# Designing a nanobody against ribosomal protein bL21c

The target is large ribosomal subunit protein bL21c from Nemaliophycidae.

Target sequence: MSYAIIETSGQQIWVQPGRFYDIHKIQASPGQYIKLEKVLFINNNSVLQIGKPCIKDAYVIGKVLKHFKGRKLIIFKMKPKKNMKSKNGHRQEMSRVLIESMAITKI

Starting nanobody, numbered sequentially along its chain: QLQLVESGGGLVQAGGSLRLSCTASGSSYYMGWFRQGPGKEREFVASIRVSSGRTYYVDSVKGRFTISRDNAKNTLYLQMNSLKSEDTAVYYCAASSSPSTIFGDHWGKGTRVTVSS

In silico complex, binder last:
Amino acid sequence: MSYAIIETSGQQIWVQPGRFYDIHKIQASPGQYIKLEKVLFINNNSVLQIGKPCIKDAYVIGKVLKHFKGRKLIIFKMKPKKNMKSKNGHRQEMSRVLIESMAITKI
Amino acid sequence: QLQLVESGGGLVQAGGSLRLSCTASGSSYYMGWFRQGPGKEREFVASIRVSSGRTYYVDSVKGRFTISRDNAKNTLYLQMNSLKSEDTAVYYCAASSSPSTIFGDHWGKGTRVTVSS
């Protein structure tokens, strides 16, 4: 079993090749390939590599599947207004990315 | 405008070897190979970081394929050994001409590799 831990937009996620993940929007079009270079950890069939904090010689190949808006943020600090029905919720822009492979240097 | 021209594809028997070439008209940060087999999505094969010569491979080709680059000729190579029928595909040269997250903002037209049993 192979997996990696990557960091994107301050979030750390555990990824496996062949699965998709929703991350903060990447500046790329659907169908384009991207490289995710902030790789913190790799387990490649029980061969472990640990970053300091990132593994210098690895990246993860992804394919952007789509962009979409995520969950609304709830603003609790605003005082309620009478008669105000506000739908000005802020929604995070997200990208769905298929993780295709881990590009690893020859050891 | 960066242009990529592949060559070296052909018909080869399983277990055989083939060497692909890709000549680039200009500079790039990464160069690499993707492939698209019959009825499949295009997939990553191998890449090289131009500045360091560091090479990267997908697991399925590691130990069988070797990517290299001749800096003087601005030419990327893929030496393919121990070929299997699963390696049958159109092989595309790709390059990233900027340090952006996008990989392969320039593509060649592809060269066909057929591995017969």

All structures and binding outcomes here are computed predictions, not measurements.

## Round 1: Ser100 to Trp and Phe103 to Arg

Both mutations lie in CDR3, the binder's third variable loop. Ser100 makes a backbone hydrogen bond to target Lys35, and Phe103 pairs backbone to backbone with target Tyr33.

Predicted affinity stands far below that of the starting design, which remains the running best. The variant has no reliable binding pose. Added bulk or charge may disrupt the backbone pairing, but the two effects cannot be separated.

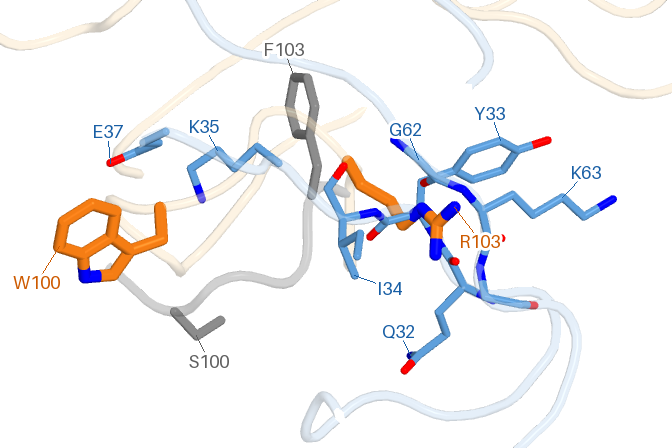
Ser100 to Trp and Phe103 to Arg are overlaid on the earlier pose near target Tyr33, Ile34 and Lys35, with old side chains gray, new ones orange and target residues blue. Throughout, dashed lines are the polar contacts of just the one model drawn; the text follows the consensus of the predictions, so the two can differ.

## Round 2: Tyr56 to Trp

Binder Tyr56, at the end of CDR2, rests against target Asp57, Tyr59, Ala103, Ile104 and Thr105.

The Trp variant's engagement with the target likely remains steady, and Tyr stays. Trp keeps these contacts except Asp57, so the larger ring appears to find no additional useful surface.

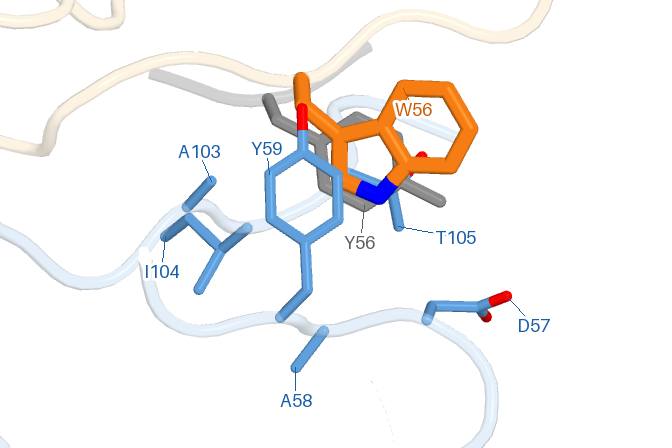
Tyr56 to Trp is shown with target Asp57, Tyr59 and Ala103 through Thr105.

## Round 3: Ser100 to Gly and Thr101 to Ile

Both CDR3 residues form backbone hydrogen bonds with target Lys35, and Thr101 also touches target Ile34.

Compared with the running best, the pair produces tighter predicted binding and is carried forward. The hydrogen bonds persist, and Ile101 reaches target Ile26 as well as Ile34. A nonpolar side chain probably suits these isoleucines better than threonine does, although glycine's flexibility may also contribute.

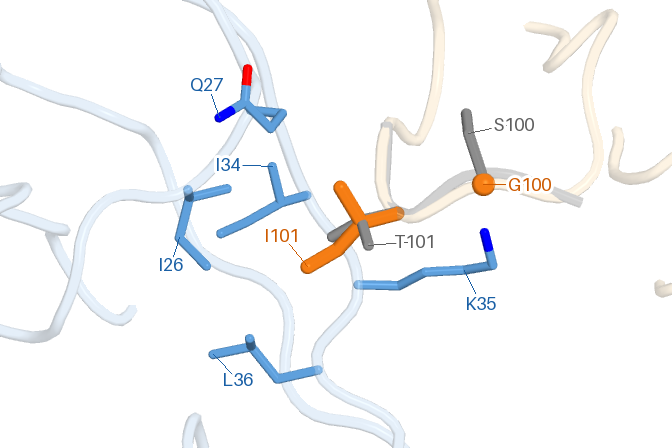
Ser100 to Gly and Thr101 to Ile appear beside target Ile26, Ile34 and Lys35.

## Round 4: Gly100 to Asn

The binder's new Gly100 holds target Lys35 through a backbone hydrogen bond.

Once Asn is introduced, the nanobody is predicted to become a far weaker binder, so Gly stays. No dependable pose emerges. Since both Ser and Gly support the interface, the loop may need a very small residue here to adopt its bound shape.

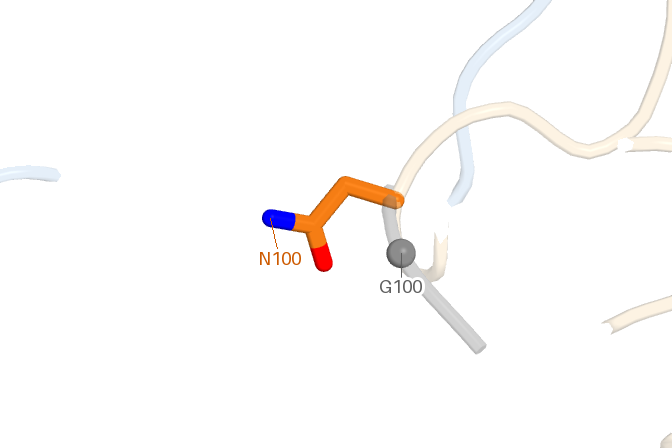
Gly100 to Asn is shown with no target residue close enough to draw.

## Round 5: Pro99 to Ala

Pro99, in the binder's CDR3, only grazes target Lys35.

Predicted affinity after the mutation stands about level with that of the running best, and Pro is retained. Ala is equally peripheral, while binder Phe103 gains packing against target Tyr33. The rigid proline ring seems dispensable.

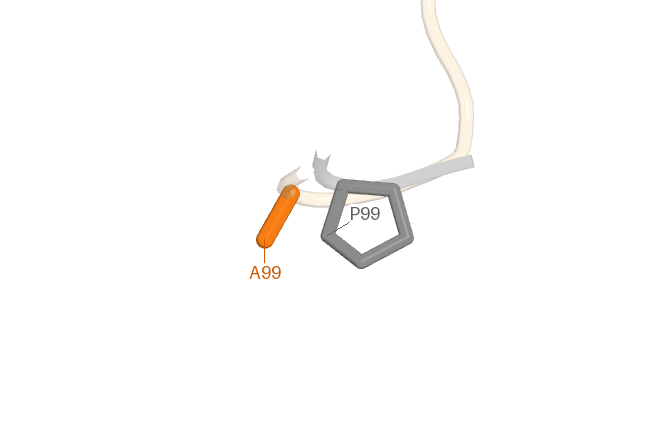
Pro99 to Ala appears with no target residue in drawing range.

## Round 6: Thr55 to Ser

Binder Thr55, in CDR2, makes a backbone hydrogen bond to target Thr105.

The Ser variant's engagement likely holds steady, leaving the running best unchanged. The same bond forms, suggesting that threonine's extra methyl group contributes little.

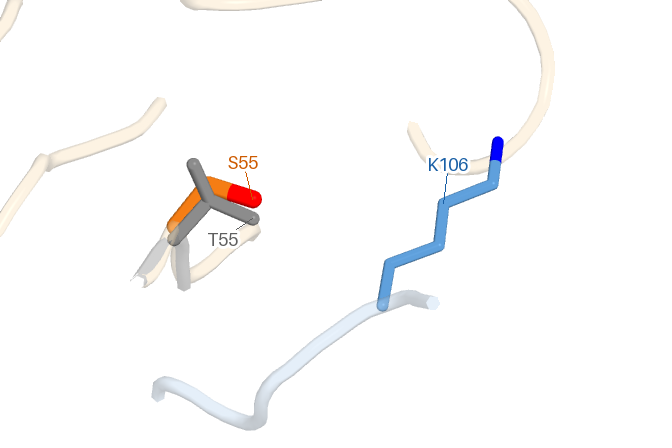
Thr55 to Ser is shown near target Lys106.

## Round 7: Ser47 to Trp and Tyr56 to Met

Binder Ser47, at the start of CDR2, hydrogen bonds to target Tyr59. Binder Tyr56 lies against target Asp57, Tyr59, Ala103 and Ile104.

Together the mutations produce far looser predicted binding than the running best and are dropped. The variant cannot be placed with confidence. Trp may be too large for serine's space, though Met could share responsibility.

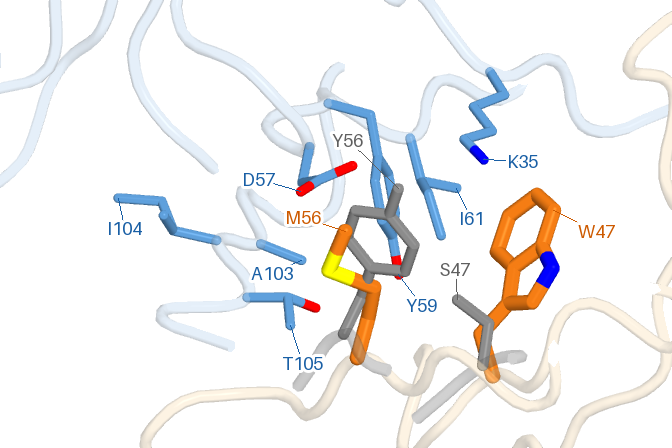
Ser47 to Trp and Tyr56 to Met appear with target Asp57, Tyr59, Ile61 and Ala103.

## Round 8: Ser97 to Thr and Gly100 to Leu

In the binder's CDR3, Ser97 has no lasting target contact, while Gly100 makes its backbone bond to target Lys35.

With both mutations, the nanobody is expected to become a much weaker binder, and neither is kept. Its pose is uncertain. The result fits a need for a small residue at position 100, although an effect of Thr97 cannot be excluded.

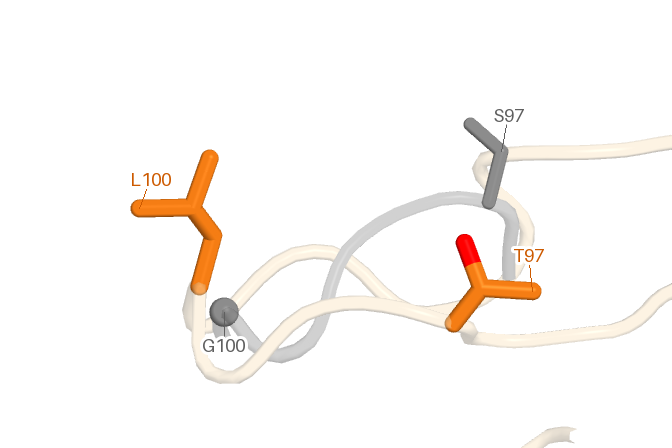
Ser97 to Thr and Gly100 to Leu are shown with no target residue near enough to draw.

## Round 9: Phe103 to His

Binder Phe103 pairs with the backbone of target Tyr33 and presses against target Ile34 and Ile61.

Predicted affinity after the mutation falls far below that of the running best, so Phe stays. No convincing bound arrangement is found. Histidine is aromatic but smaller and more polar, which probably makes it a poor partner for two isoleucines.

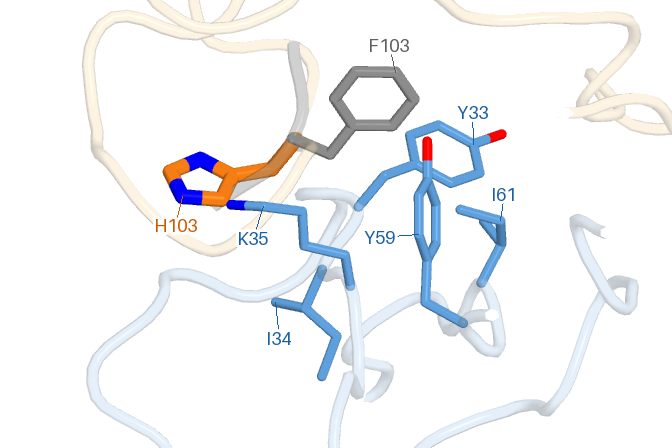
Phe103 to His is overlaid on the earlier pose beside target Tyr33, Ile34 and Ile61.

## Round 10: Ser47 to Val and Arg54 to His

Binder Ser47 hydrogen bonds to target Tyr59, and Arg54, in CDR2, forms a salt bridge with target Asp57.

This variant's engagement likely fades sharply, and it is set aside without a trustworthy pose. Val lacks a hydroxyl and His is mostly uncharged, so the loss of either polar interaction could be responsible.

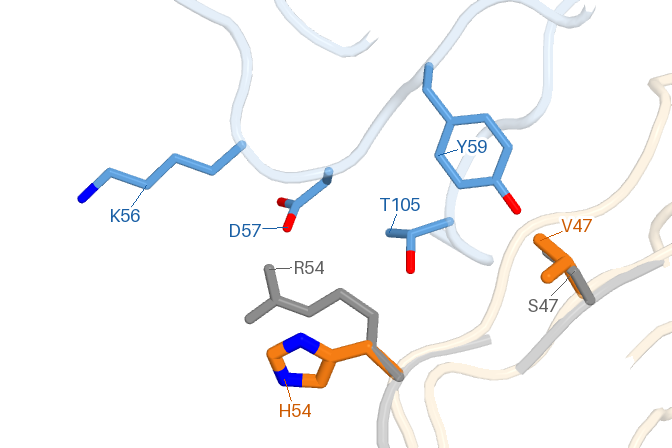
Ser47 to Val and Arg54 to His are overlaid on the earlier pose near target Asp57 and Tyr59.

## Round 11: Tyr56 to Ser and Ile101 to Met

Binder Tyr56 covers target Asp57, Tyr59, Ala103 and Ile104. Binder Ile101 touches target Ile26 and Ile34 and pairs with the backbone of Lys35.

Against the running best, these mutations produce much looser predicted binding and are discarded. The complex is poorly defined. Ser may leave nonpolar surface uncovered, and flexible Met may fit less snugly than branched Ile, but neither is tested alone.

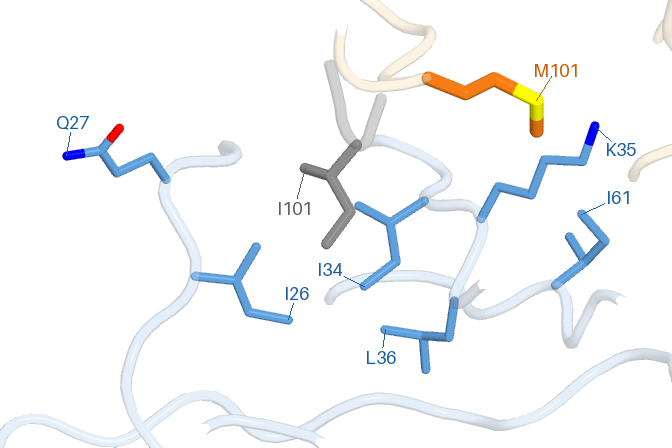
Ile101 to Met is shown with target Ile26, Ile34, Lys35 and Leu36.

## Round 12: Tyr30 to Phe

Binder Tyr30, in CDR1, leans on target Lys35 and hydrogen bonds to target Glu37.

Once Phe is introduced, the nanobody becomes a far weaker binder in the prediction, so Tyr stays. No reliable pose remains. Because only the hydroxyl is removed, its bond to Glu37 is probably an important anchor.

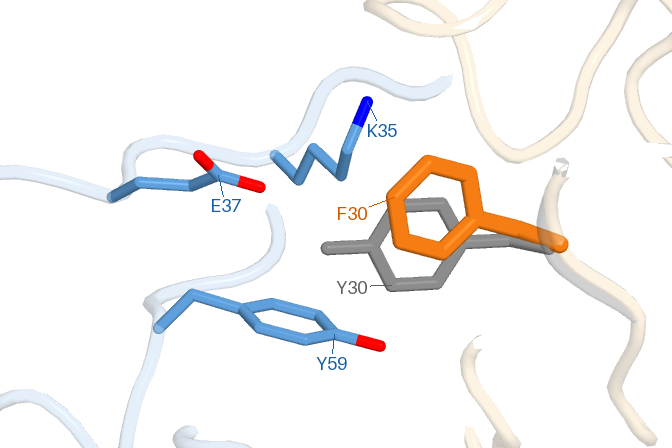
Tyr30 to Phe is overlaid on the earlier pose with target Lys35, Glu37 and Tyr59.

## Round 13: Tyr56 to Leu

Binder Tyr56 still lies against target Asp57, Tyr59, Ala103 and Ile104.

Predicted affinity after the mutation stands far above that of the running best, and Leu56 is carried forward. The pose shifts, with Leu contacting target Tyr59, Val60, Ile61, Ser101, Met102 and Ala103. Binder Tyr30 gains packing against target Glu37, and binder Ser47 gains a backbone hydrogen bond to target Tyr59. Binder Phe44 trades its hydrogen bond to target Glu100 for packing and leaves target Ala103, while binder Glu43 no longer sits near the like charge of Glu100.

A compact, branched side chain may let the binder settle against the target's strands in a way that the rings of Tyr and Trp do not.

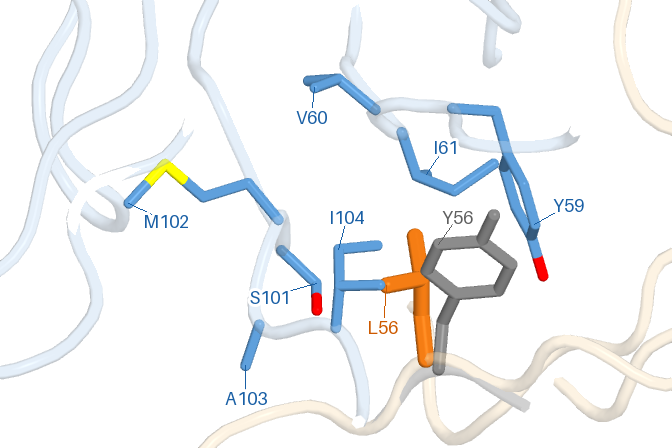
Tyr56 to Leu is shown with the old binder overlaid on the new pose, beside target Tyr59 through Ile61 and Ser101 through Ile104.

## Round 14: Ser52 to Gly and Ser96 to Lys

Binder Ser52, in CDR2, touches target Asp57, and Ser96, in CDR3, just brushes target Lys35.

The variant's engagement likely fades greatly, and both serines stay. Gly52 has no persistent target contact, while Lys96 lies against target Lys35. Binder Trp107 gains contact with target Tyr33, but Tyr30 loses its hold on target Glu37 and Ser47 its backbone bond to target Tyr59. Repulsion between the lysines, a looser CDR2, or both may be the cause.

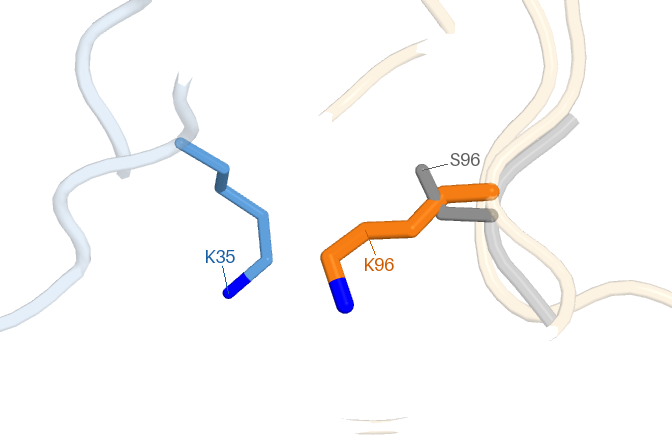
Ser96 to Lys appears beside target Lys35.

## Round 15: Arg49 to Ile

Binder Arg49, in CDR2, forms salt bridges with target Glu37 and Asp57 and lies along Asp57 and Tyr59.

Compared with the running best, Ile produces looser predicted binding and is not kept. It preserves the packing but loses both salt bridges. Other contacts rearrange: binder Arg54, for example, loses its backbone bond to target Tyr59 and touches target Thr105. Nonpolar contact apparently cannot replace a positive charge between two acidic residues.

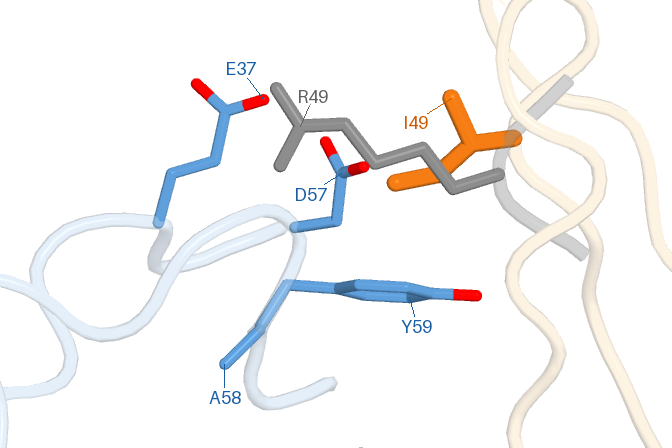
Arg49 to Ile is shown with target Glu37, Asp57 and Tyr59.

## Round 16: Ser28 to Ala

Binder Ser28, in CDR1, makes no consistent contact with the target.

With Ala introduced, the nanobody is predicted to be neither a tighter nor a weaker binder, and Ser stays. Ala also remains out of contact, which probably explains the tolerance. Binder Ile101 loses contact with target Leu36 at no evident cost.

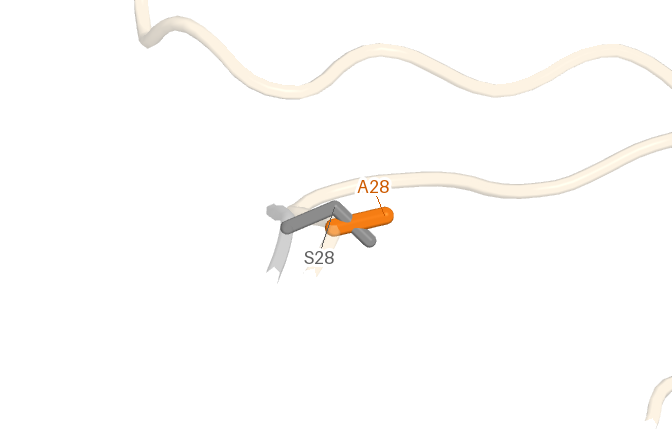
Ser28 to Ala appears with no target residue close enough to include.

## Round 17: Ser96 to Trp and Phe103 to Asp

Binder Ser96 scarcely reaches target Lys35. Binder Phe103 pairs with the backbone of target Tyr33 and nestles among Tyr33, Ile34, Lys35 and Ile61.

Predicted affinity after these mutations stands far below that of the running best, and both are rejected. The binder has no well-defined placement. Burying a carboxylate in this largely nonpolar site is probably costly, in keeping with the His result, though bulky Trp96 may also interfere.

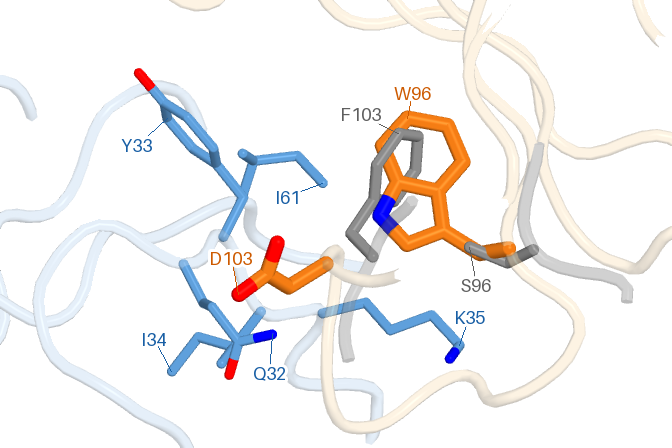
Ser96 to Trp and Phe103 to Asp are overlaid on the earlier pose near target Tyr33, Ile34, Lys35 and Ile61.

## Round 18: Pro99 to Tyr and Ile101 to Trp

Binder Pro99 skims target Lys35, while Ile101 pairs with that residue's backbone and contacts target Ile26, Ile34 and Leu36.

The variant's engagement likely fades steeply, so the running best stands. No credible pose is available to show why. Trp may overfill the site that holds Ile, or Tyr may disturb the loop where the smaller Ala does not.

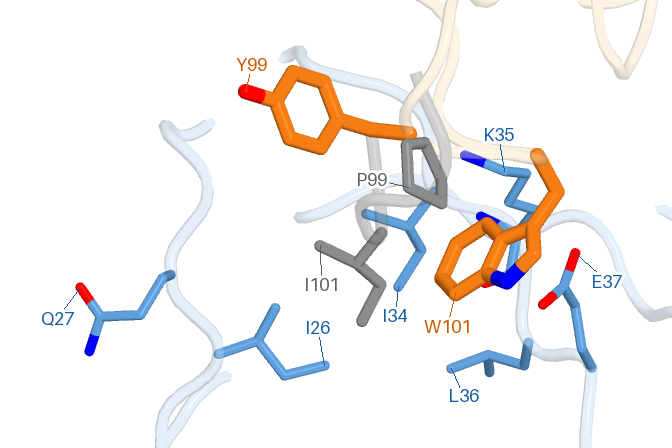
Pro99 to Tyr and Ile101 to Trp are overlaid on the earlier pose near target Ile26, Ile34, Lys35 and Leu36.

## The final design

The overall best is the design from round 13, carrying Tyr56 to Leu, Ser100 to Gly and Thr101 to Ile. Its predicted binding is far stronger than that of the starting nanobody, and its interface is modelled with moderate confidence.

Final sequence: QLQLVESGGGLVQAGGSLRLSCTASGSSYYMGWFRQGPGKEREFVASIRVSSGRTLYVDSVKGRFTISRDNAKNTLYLQMNSLKSEDTAVYYCAASSSPGIIFGDHWGKGTRVTVSS

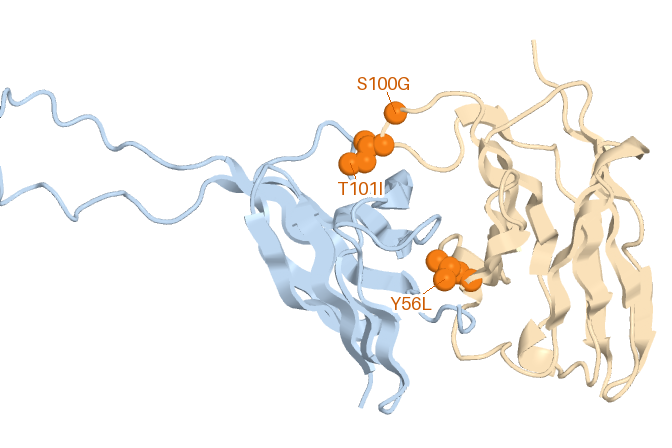
The final complex shows the target in pale blue and the binder in pale orange, with side chains that differ from the start as orange spheres.

## What this target wants from a binder

The predictions favor a CDR3 that pairs its backbone with the target strand from Tyr33 to Lys35 and supplies nonpolar side chains alongside. Binder Ile101 meets target Ile26, Ile34 and Leu36, while binder Phe103 meets target Ile34 and Ile61. Binder position 100 does best when very small.

Around CDR2, they favor compact, hydrophobic Leu56 over an aromatic ring against target Tyr59 through Ile61, and positively charged Arg49 between target Glu37 and Asp57. In CDR1, they favor keeping the Tyr30 hydroxyl for target Glu37. Small, polar binder Ser47 appears to suit target Tyr59, though it is only changed alongside other residues.

The predictions argue against enlarging binder position 100, making 103 polar, or removing the hydroxyl at 30 or the charge at 49. Paired mutations also suggest caution with bulk at 47, 96 and 101, and with positive charge beside target Lys35. Small substitutions at binder positions 28, 55 and 99 are tolerated but bring no predicted gain.